# Nanobody variants against a bacterial DUF1810 domain-containing protein

Target, the DUF1810 domain-containing protein: MEKFYSKEKQQKYSVIGIEFEEIPLQRFIAGHSGGIPLCSGYETALDEIRAGFKSSHWIWYIFPQLKGLTSDTVTEYYALDGRKEAEEFLNHEILGKRLAEISSALLGLENSDPVSVFGLVDAYKIRSCMTLFSEISDNDVFDRVLEKFCMGTKDEKTLEILR

Starting nanobody, numbered sequentially along its chain: QVQLVESGGGSVQPGESLRLSCQASGRISDFLFMAWYRQAPGKQRELVARIWPGGITIYGDSAWGRFTISRDNTRNTVYLQMTSLNVEDTAVYYCNGLSFDSSDIGSLLDYWGRGTQVTVSS

All structures and binding outcomes here are model predictions, and none has been tested by experiment.

## Variant 1: p.Gly106Glu

Binder Gly106, in CDR3, hydrogen-bonds through its backbone to target Thr73 and Val74. With glutamate there, the nanobody is more likely to bind, by the model, and this becomes the working design.

The pose shifts, but backbone bonds to both residues survive. Glu106 adds a salt bridge to target Lys125, hydrogen bonds to Trp60 and Thr75, and packing against Trp60 and Asp72. These new partners probably outweigh any repulsion from the target's nearby Asp72 and Asp122.

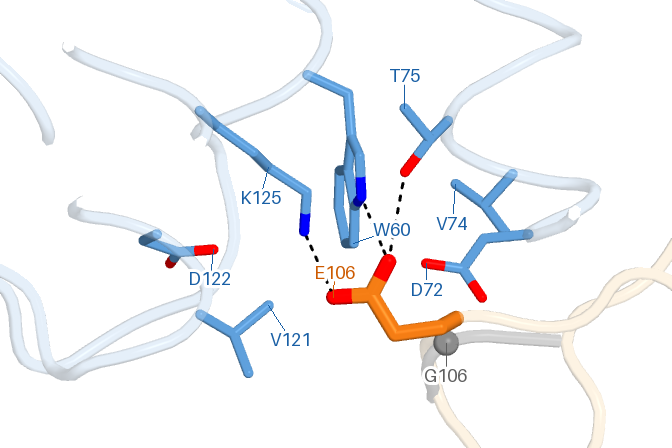
The p.Gly106Glu swap near target Trp60, Thr75 and Lys125, with the old binder laid onto the new pose, the old residue gray, the new one orange and the target blue. Only one of the repeated predictions is pictured each time, with dashes for its possible hydrogen bonds; some don't hold up in repeat predictions, and the text doesn't count them.

## Variant 2: p.Leu32Phe and p.Pro53Tyr

Binder Leu32, in CDR1, rests against target Ile36 and Tyr77, while Pro53, in CDR2, meets target Gly35. The model rates the double swap less likely to bind, so neither is kept.

No reliable pose emerges. Two added aromatic rings may crowd the target's loop at Gly35 and Ile36, but their effects cannot be separated.

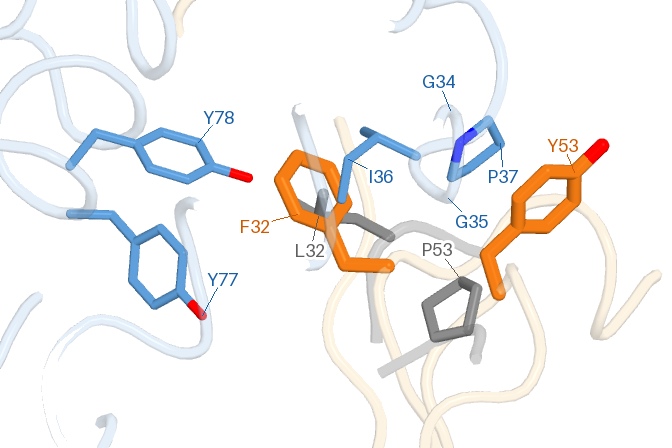
The p.Leu32Phe and p.Pro53Tyr swaps beside target Gly35, Ile36 and Tyr77.

## Variant 3: p.Phe100Val

In the working design, CDR3 residue Phe100 lies against target Ile36, Cys39, Trp60 and Val74. Valine makes binding much less likely, by the model, and is dropped.

The model cannot place this variant with confidence. Plausibly, valine is hydrophobic enough but too short to reach across this nonpolar patch.

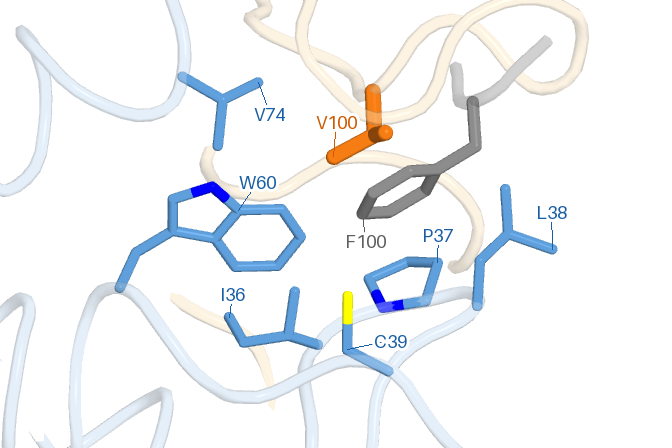
The p.Phe100Val swap with target Ile36, Cys39, Trp60 and Val74.

## Variant 4: p.Ile56Leu

Binder Ile56, in CDR2, contacts Gln26, Ile29 and Ala30 along a target helix. The leucine variant is less likely to bind in the model's view, and isoleucine stays.

Leu56 retains only Gln26. Binder Trp52 also loses its contact with target Arg27 and its hydrogen bond to Tyr77, although binder Phe33 gains target Phe20. Since the two side chains are isomers, the position of the branch probably decides the fit against this helix.

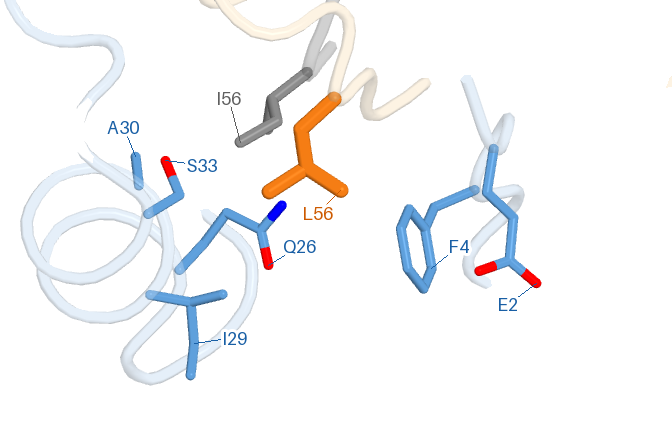
The p.Ile56Leu swap against target Gln26, Ile29 and Ala30.

## Variant 5: p.Asp30Thr

Binder Asp30, in CDR1, only grazes target Pro37. With threonine, the nanobody is about as likely to bind, by the model, and the working design is unchanged.

The pose moves, yet Thr30 makes the same marginal contact. Charge seems to matter little at this edge of the interface.

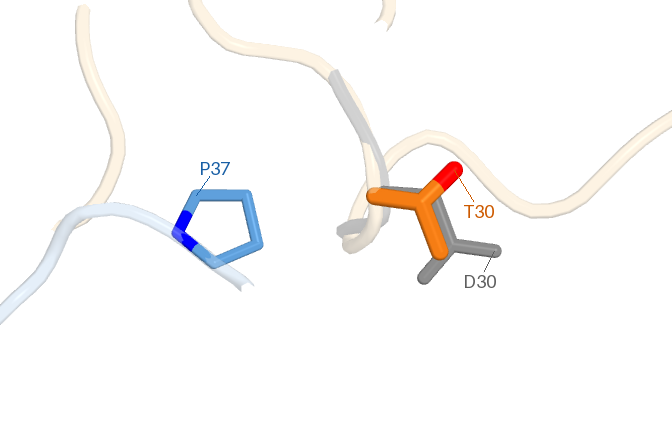
The p.Asp30Thr swap near target Pro37, with the old binder laid onto the new pose.

## Variant 6: p.Leu32Ile

This swap moves the branch of binder Leu32, which touches target Ile36 and Tyr77, closer to the backbone. The model finds the variant more likely to bind, and it becomes the working design.

In the shifted pose, Ile32 contacts only target Ile36, and binder Ile105 loses target Leu38. These contacts do not explain the gain. A β-branched side chain might favor a useful CDR1 shape, but that is conjecture.

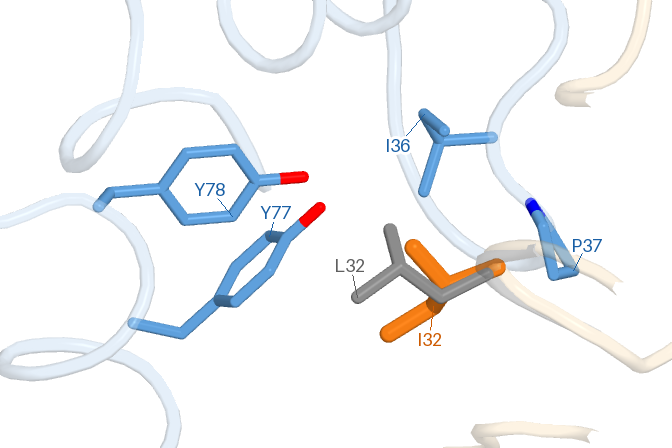
The p.Leu32Ile swap beside target Ile36 and Tyr77, with the old binder laid onto the new pose.

## Variant 7: p.Trp52Phe

Binder Trp52, in CDR2, lies along target Gln26, Arg27 and Ala30 and hydrogen-bonds to Tyr77. By the model, phenylalanine leaves the nanobody far less likely to bind, so tryptophan remains.

Phe52 keeps Arg27 and Ala30 but loses Gln26 and the hydrogen bond. As the pose shifts, binder Pro53 picks up target Ile36 and binder Ile105 regains target Leu38. Those gains apparently cannot replace the indole, which offers both a broad face and an NH donor.

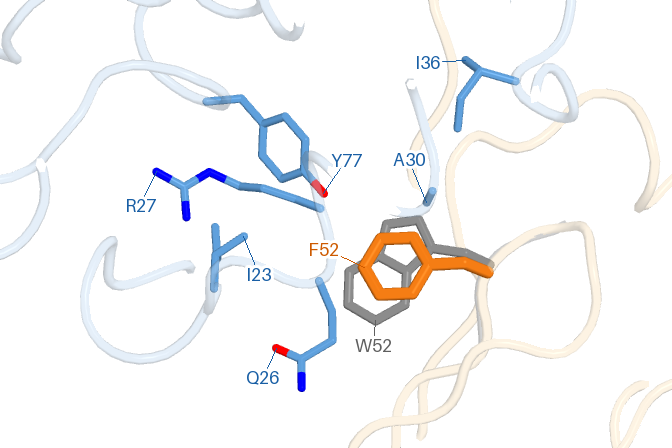
The p.Trp52Phe swap among target Gln26, Arg27, Ala30 and Tyr77.

## Variant 8: p.Phe100Ile

Binder Phe100 now contacts target Ile36, Cys39 and Val74. Isoleucine leaves the modeled likelihood of binding about level and is not adopted.

The nanobody resettles with both Ile100 and Ile105 against target Leu38, and with its Asp110 against target Ile18. This alternative packing may make up for the lost ring. One carbon larger than valine, isoleucine perhaps has just enough reach to support it.

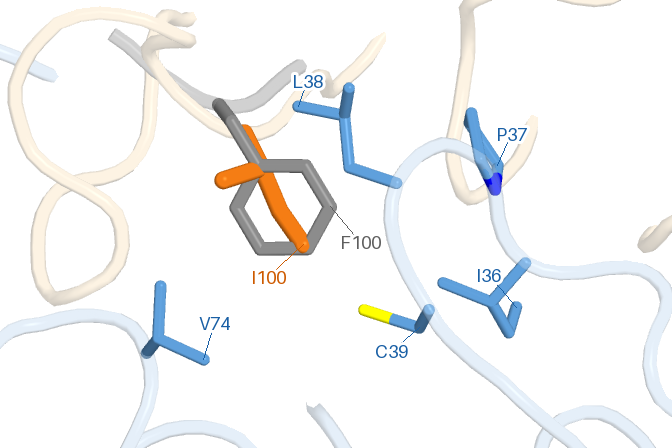
The p.Phe100Ile swap with target Ile36, Leu38, Cys39 and Val74.

## Variant 9: p.Phe33Asp and p.Ser102Pro

Binder Phe33, in CDR1, leans on target Tyr77, whereas Ser102, in CDR3, has no lasting target contact. Together the swaps make the nanobody more likely to bind, by the model, and both enter the working design.

Asp33 trades ring packing for a hydrogen bond to Tyr77, whose hydroxyl is a natural partner for a carboxylate. Pro102 also stays clear of the target, though it could stiffen CDR3. Either swap, or both, may account for the gain.

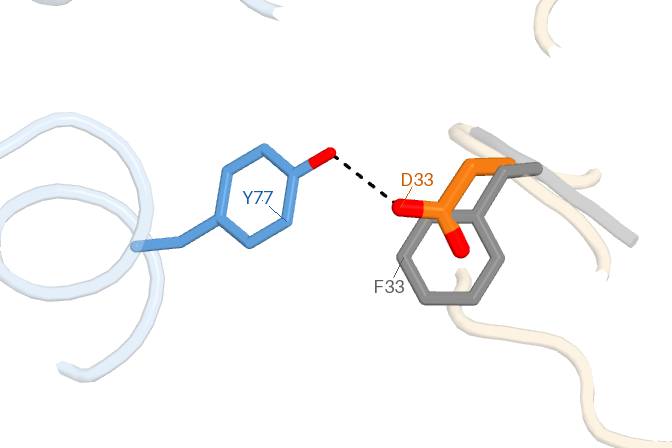
The p.Phe33Asp swap beside target Tyr77.

## Variant 10: p.Trp52Phe and p.Phe100Ile

Binder Trp52 holds target Gln26, Arg27, Ala30 and Tyr77, while Phe100 now spans target Ile36, Pro37, Cys39, Trp60 and Val74. Swapping both gives a variant the model considers less likely to bind, and it is set aside.

In a shifted pose, Phe52 keeps the three helix contacts but not the Tyr77 hydrogen bond. Binder Ile100 and Ile105 again meet target Leu38. The earlier single swaps suggest that position 52 is the costly one.

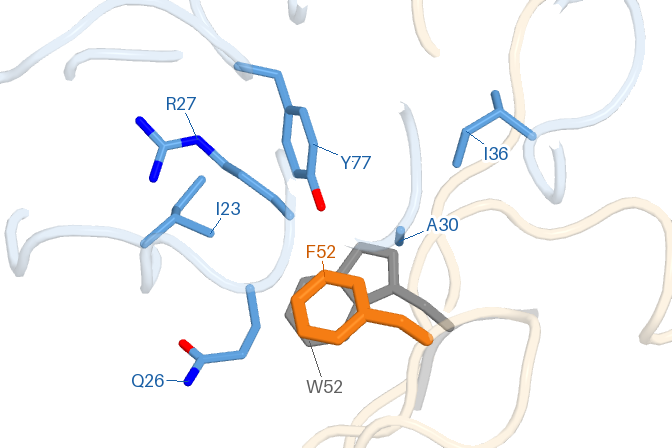
The p.Trp52Phe swap with target Gln26, Arg27, Ala30 and Tyr77.

## Variant 11: p.Ile58Leu and p.Ile105Lys

Binder Ile58, in CDR2, touches target Pro24 and Gln26, and Ile105, in CDR3, sits against target His57 and Trp60. This pair is less likely to bind, by the model, and both isoleucines stay.

The pose changes and Leu58 has no consistent contact. Lys105 hydrogen-bonds to His57 but gives up the packing, and binder Glu106 no longer packs against target Trp60. The new bond probably cannot repay the lost nonpolar contact, though neither swap is isolated.

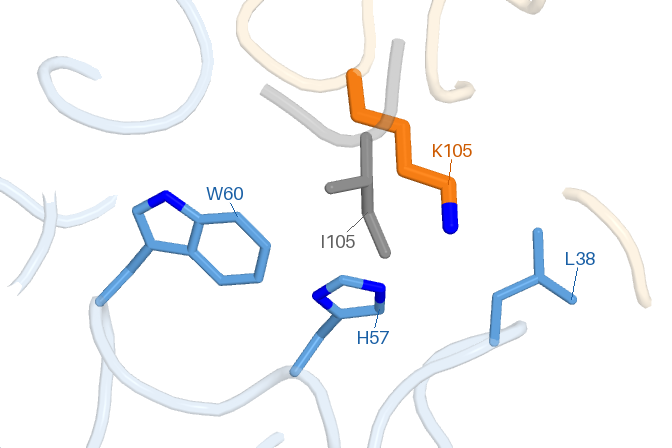
The p.Ile105Lys swap near target Leu38, His57 and Trp60.

## Variant 12: p.Phe100Ala and p.Ser107Gly

Binder Phe100 covers the target patch of Ile36, Pro37, Cys39, Trp60 and Val74, while Ser107, also in CDR3, brushes target Thr73 and Val74. With both shortened, binding is much less likely in the model, and the working design stands.

The pose shifts, Ala100 merely skims target Leu38, and Gly107 remains as peripheral as serine was. Uncovering the patch is the likelier cause, in line with the valine variant, but glycine could also loosen the loop.

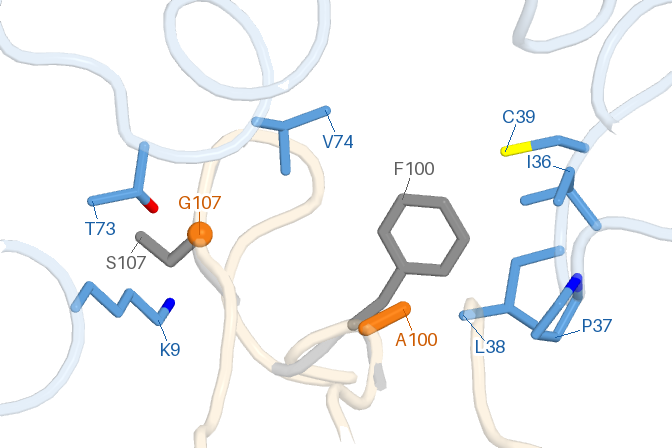
The p.Phe100Ala and p.Ser107Gly swaps with target Ile36, Leu38, Thr73 and Val74.

## Variant 13: p.Trp52Asp and p.Glu106Asp

Binder Trp52 links the target's Gln26–Ala30 stretch to Tyr77, and Glu106 reaches target Trp60, Thr75 and Lys125. The model judges the double aspartate far less likely to bind, and it is discarded.

There is no dependable pose to inspect. Asp52 lacks the indole's surface, and Asp106 may fall short of Lys125 while still facing the target's acidic Asp72 and Asp122. The loss cannot be assigned to either alone.

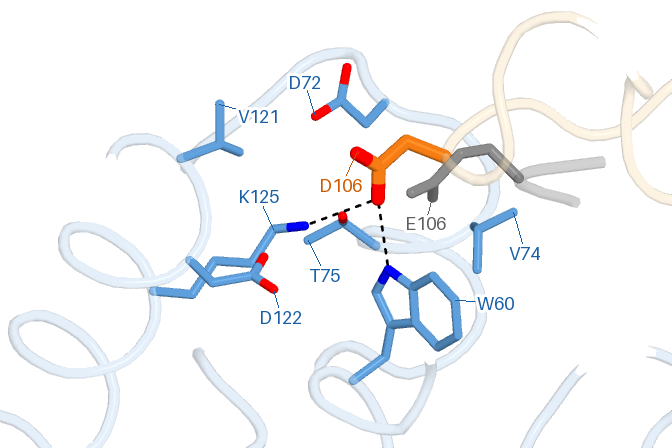
The p.Glu106Asp swap among target Trp60, Asp72, Thr75, Asp122 and Lys125.

## Variant 14: p.Trp52Phe

Phenylalanine alone replaces binder Trp52, now in the design carrying Asp33 and Pro102, where the indole contacts target Gln26, Arg27, Ala30 and Tyr77. The variant is much less likely to bind, by the model, and is not kept.

Phe52 preserves all three helix contacts in a shifted pose, and binder Pro53 gains target Ile36, which points to the missing Tyr77 hydrogen bond as a likely cause. The drop is larger than in variant 10, so Ile100 appears to have cushioned it there.

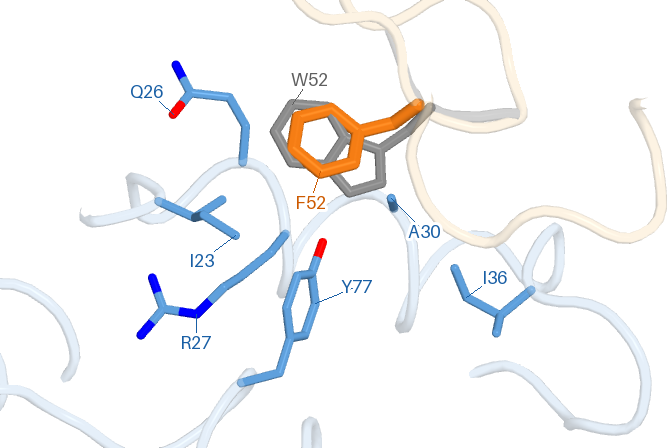
The p.Trp52Phe swap alongside target Gln26, Arg27, Ala30 and Tyr77.

## Variant 15: p.Trp52Tyr

Tyrosine offers a ring and a hydroxyl in place of binder Trp52, with its packing on the target helix and its bond to target Tyr77. The model again finds binding far less likely, and Trp52 is retained.

The pose shifts, and Tyr52 touches only Arg27 and Ala30, without the hydrogen bond. A donor evidently needs the right position, which the indole seems to provide.

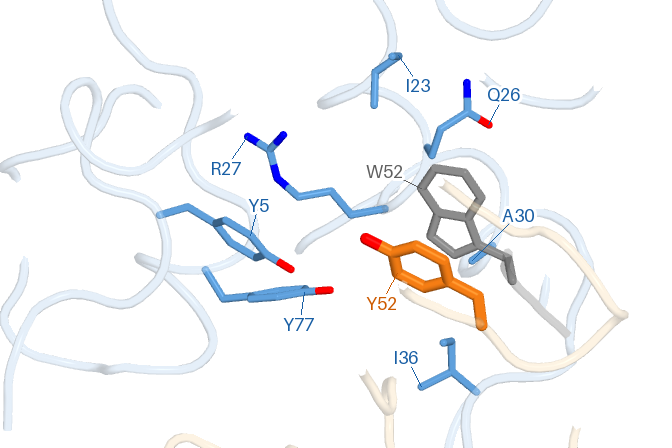
The p.Trp52Tyr swap with target Gln26, Arg27, Ala30 and Tyr77.

## Variant 16: p.Asn96Ser

Binder Asn96, at the base of CDR3, makes no regular contact with the target. The serine variant is about equally likely to bind, by the model, and is not carried forward.

Although the pose moves, Ser96 finds no stable partner either, which probably explains the indifference.

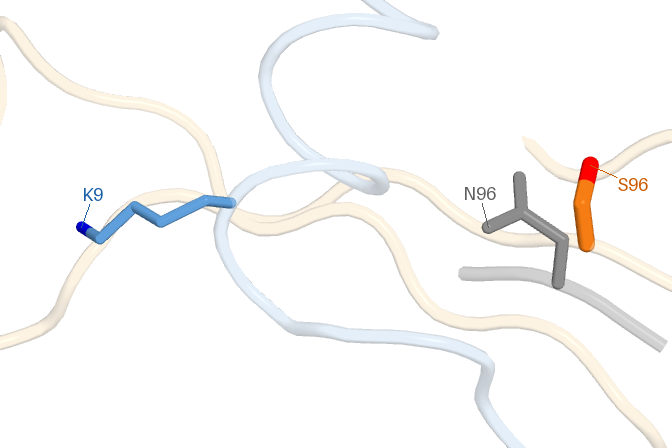
The p.Asn96Ser swap, shown with target Lys9.

## Variant 17: p.Ile32Met

In the working design, binder Ile32 touches both Ile36 and Tyr77 of the target. Methionine makes the nanobody less likely to bind, according to the model, so isoleucine stays.

Met32 keeps both partners and adds target Tyr78, while binder Ile105 gains target Leu38 in the altered pose. The extra contacts do not explain the decline. As with leucine, a side chain more flexible than isoleucine may suit this position less well.

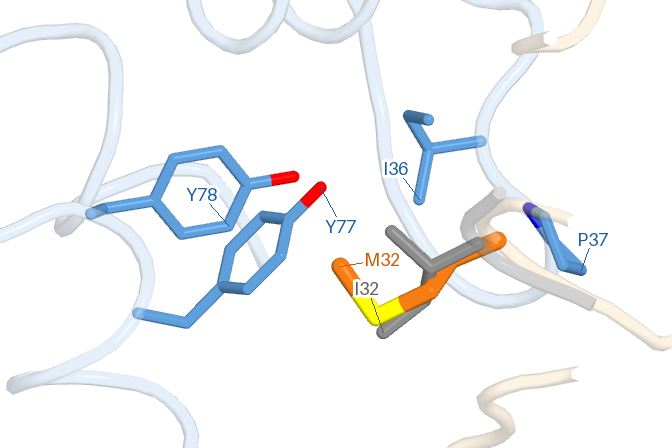
The p.Ile32Met swap beside target Ile36, Tyr77 and Tyr78.

## Variant 18: p.Ile105Trp and p.Glu106Trp

Binder Ile105 rests on target His57 and Trp60, next to Glu106 and its bonds to target Trp60, Thr75 and Lys125. With two tryptophans, the variant is far less likely to bind, by the model, and neither is adopted.

The pose shifts. Trp105 keeps both partners, but Trp106 retains only a backbone bond to target Val74, and binder Phe100 loses target Trp60. Dismantling the glutamate's polar network is a probable cause, although crowding from either ring could contribute.

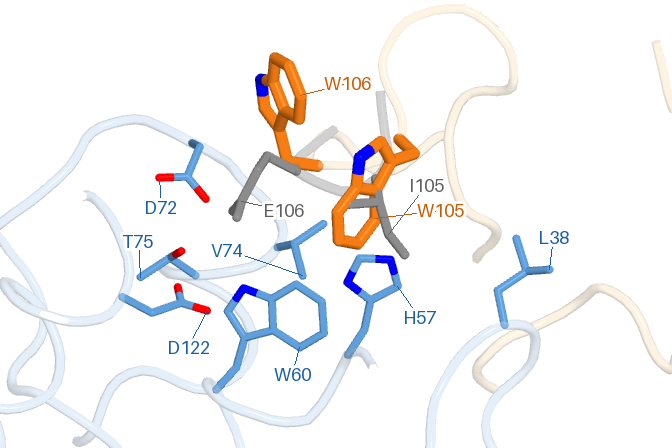
The p.Ile105Trp and p.Glu106Trp swaps near target His57, Trp60, Val74 and Thr75.

## The final design

The best design overall is variant 9, which carries p.Leu32Ile, p.Phe33Asp, p.Ser102Pro and p.Gly106Glu. By the model, it is far more likely to bind than the starting nanobody, and its interface is predicted with confidence.

Final sequence: QVQLVESGGGSVQPGESLRLSCQASGRISDFIDMAWYRQAPGKQRELVARIWPGGITIYGDSAWGRFTISRDNTRNTVYLQMTSLNVEDTAVYYCNGLSFDPSDIESLLDYWGRGTQVTVSS

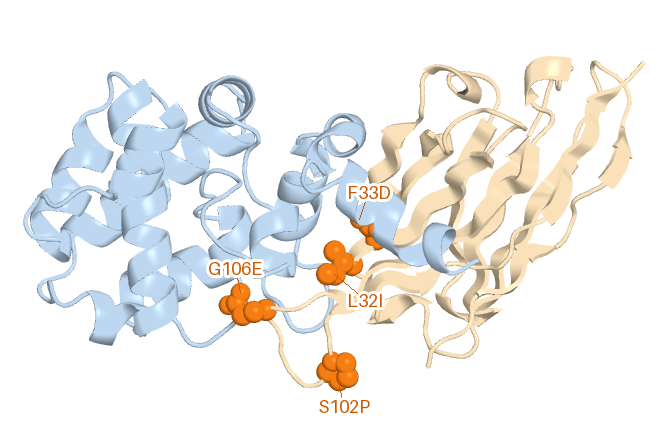
The whole final complex, with the target pale blue, the binder pale orange and the side chains that differ from the start as orange spheres.

## What this target wants from a binder

Along the target's Gln26–Ala30 helix, the predictions favor tryptophan at binder position 52, the only residue tried there that is seen to hydrogen-bond to target Tyr77. Isoleucine is preferred to leucine at 56, and the evidence for it at 58 rests on a double swap. Target Tyr77 is a hub that also meets binder Ile32, Asp33, Leu98 and Leu108. Isoleucine does best at 32, while Asp33 is supported only together with Pro102.

In CDR3, the predictions favor a sizable hydrophobic side chain at 100, phenylalanine or isoleucine, against the target loop from Ile36 to Cys39. Binder Ile105 supplies nonpolar packing on target His57 and Trp60. Glutamate at 106 is the best supported polar addition, reaching target Trp60, Thr75 and Lys125 while keeping the backbone bonds to Thr73 and Val74.

The predictions argue against replacing binder Trp52, even with another aromatic, and against shrinking position 100 to valine or alanine. They also disfavor the paired aromatic swaps at 32 and 53 and at 105 and 106. Binder positions 30 and 96 tolerate the small polar swaps tried, with no predicted gain.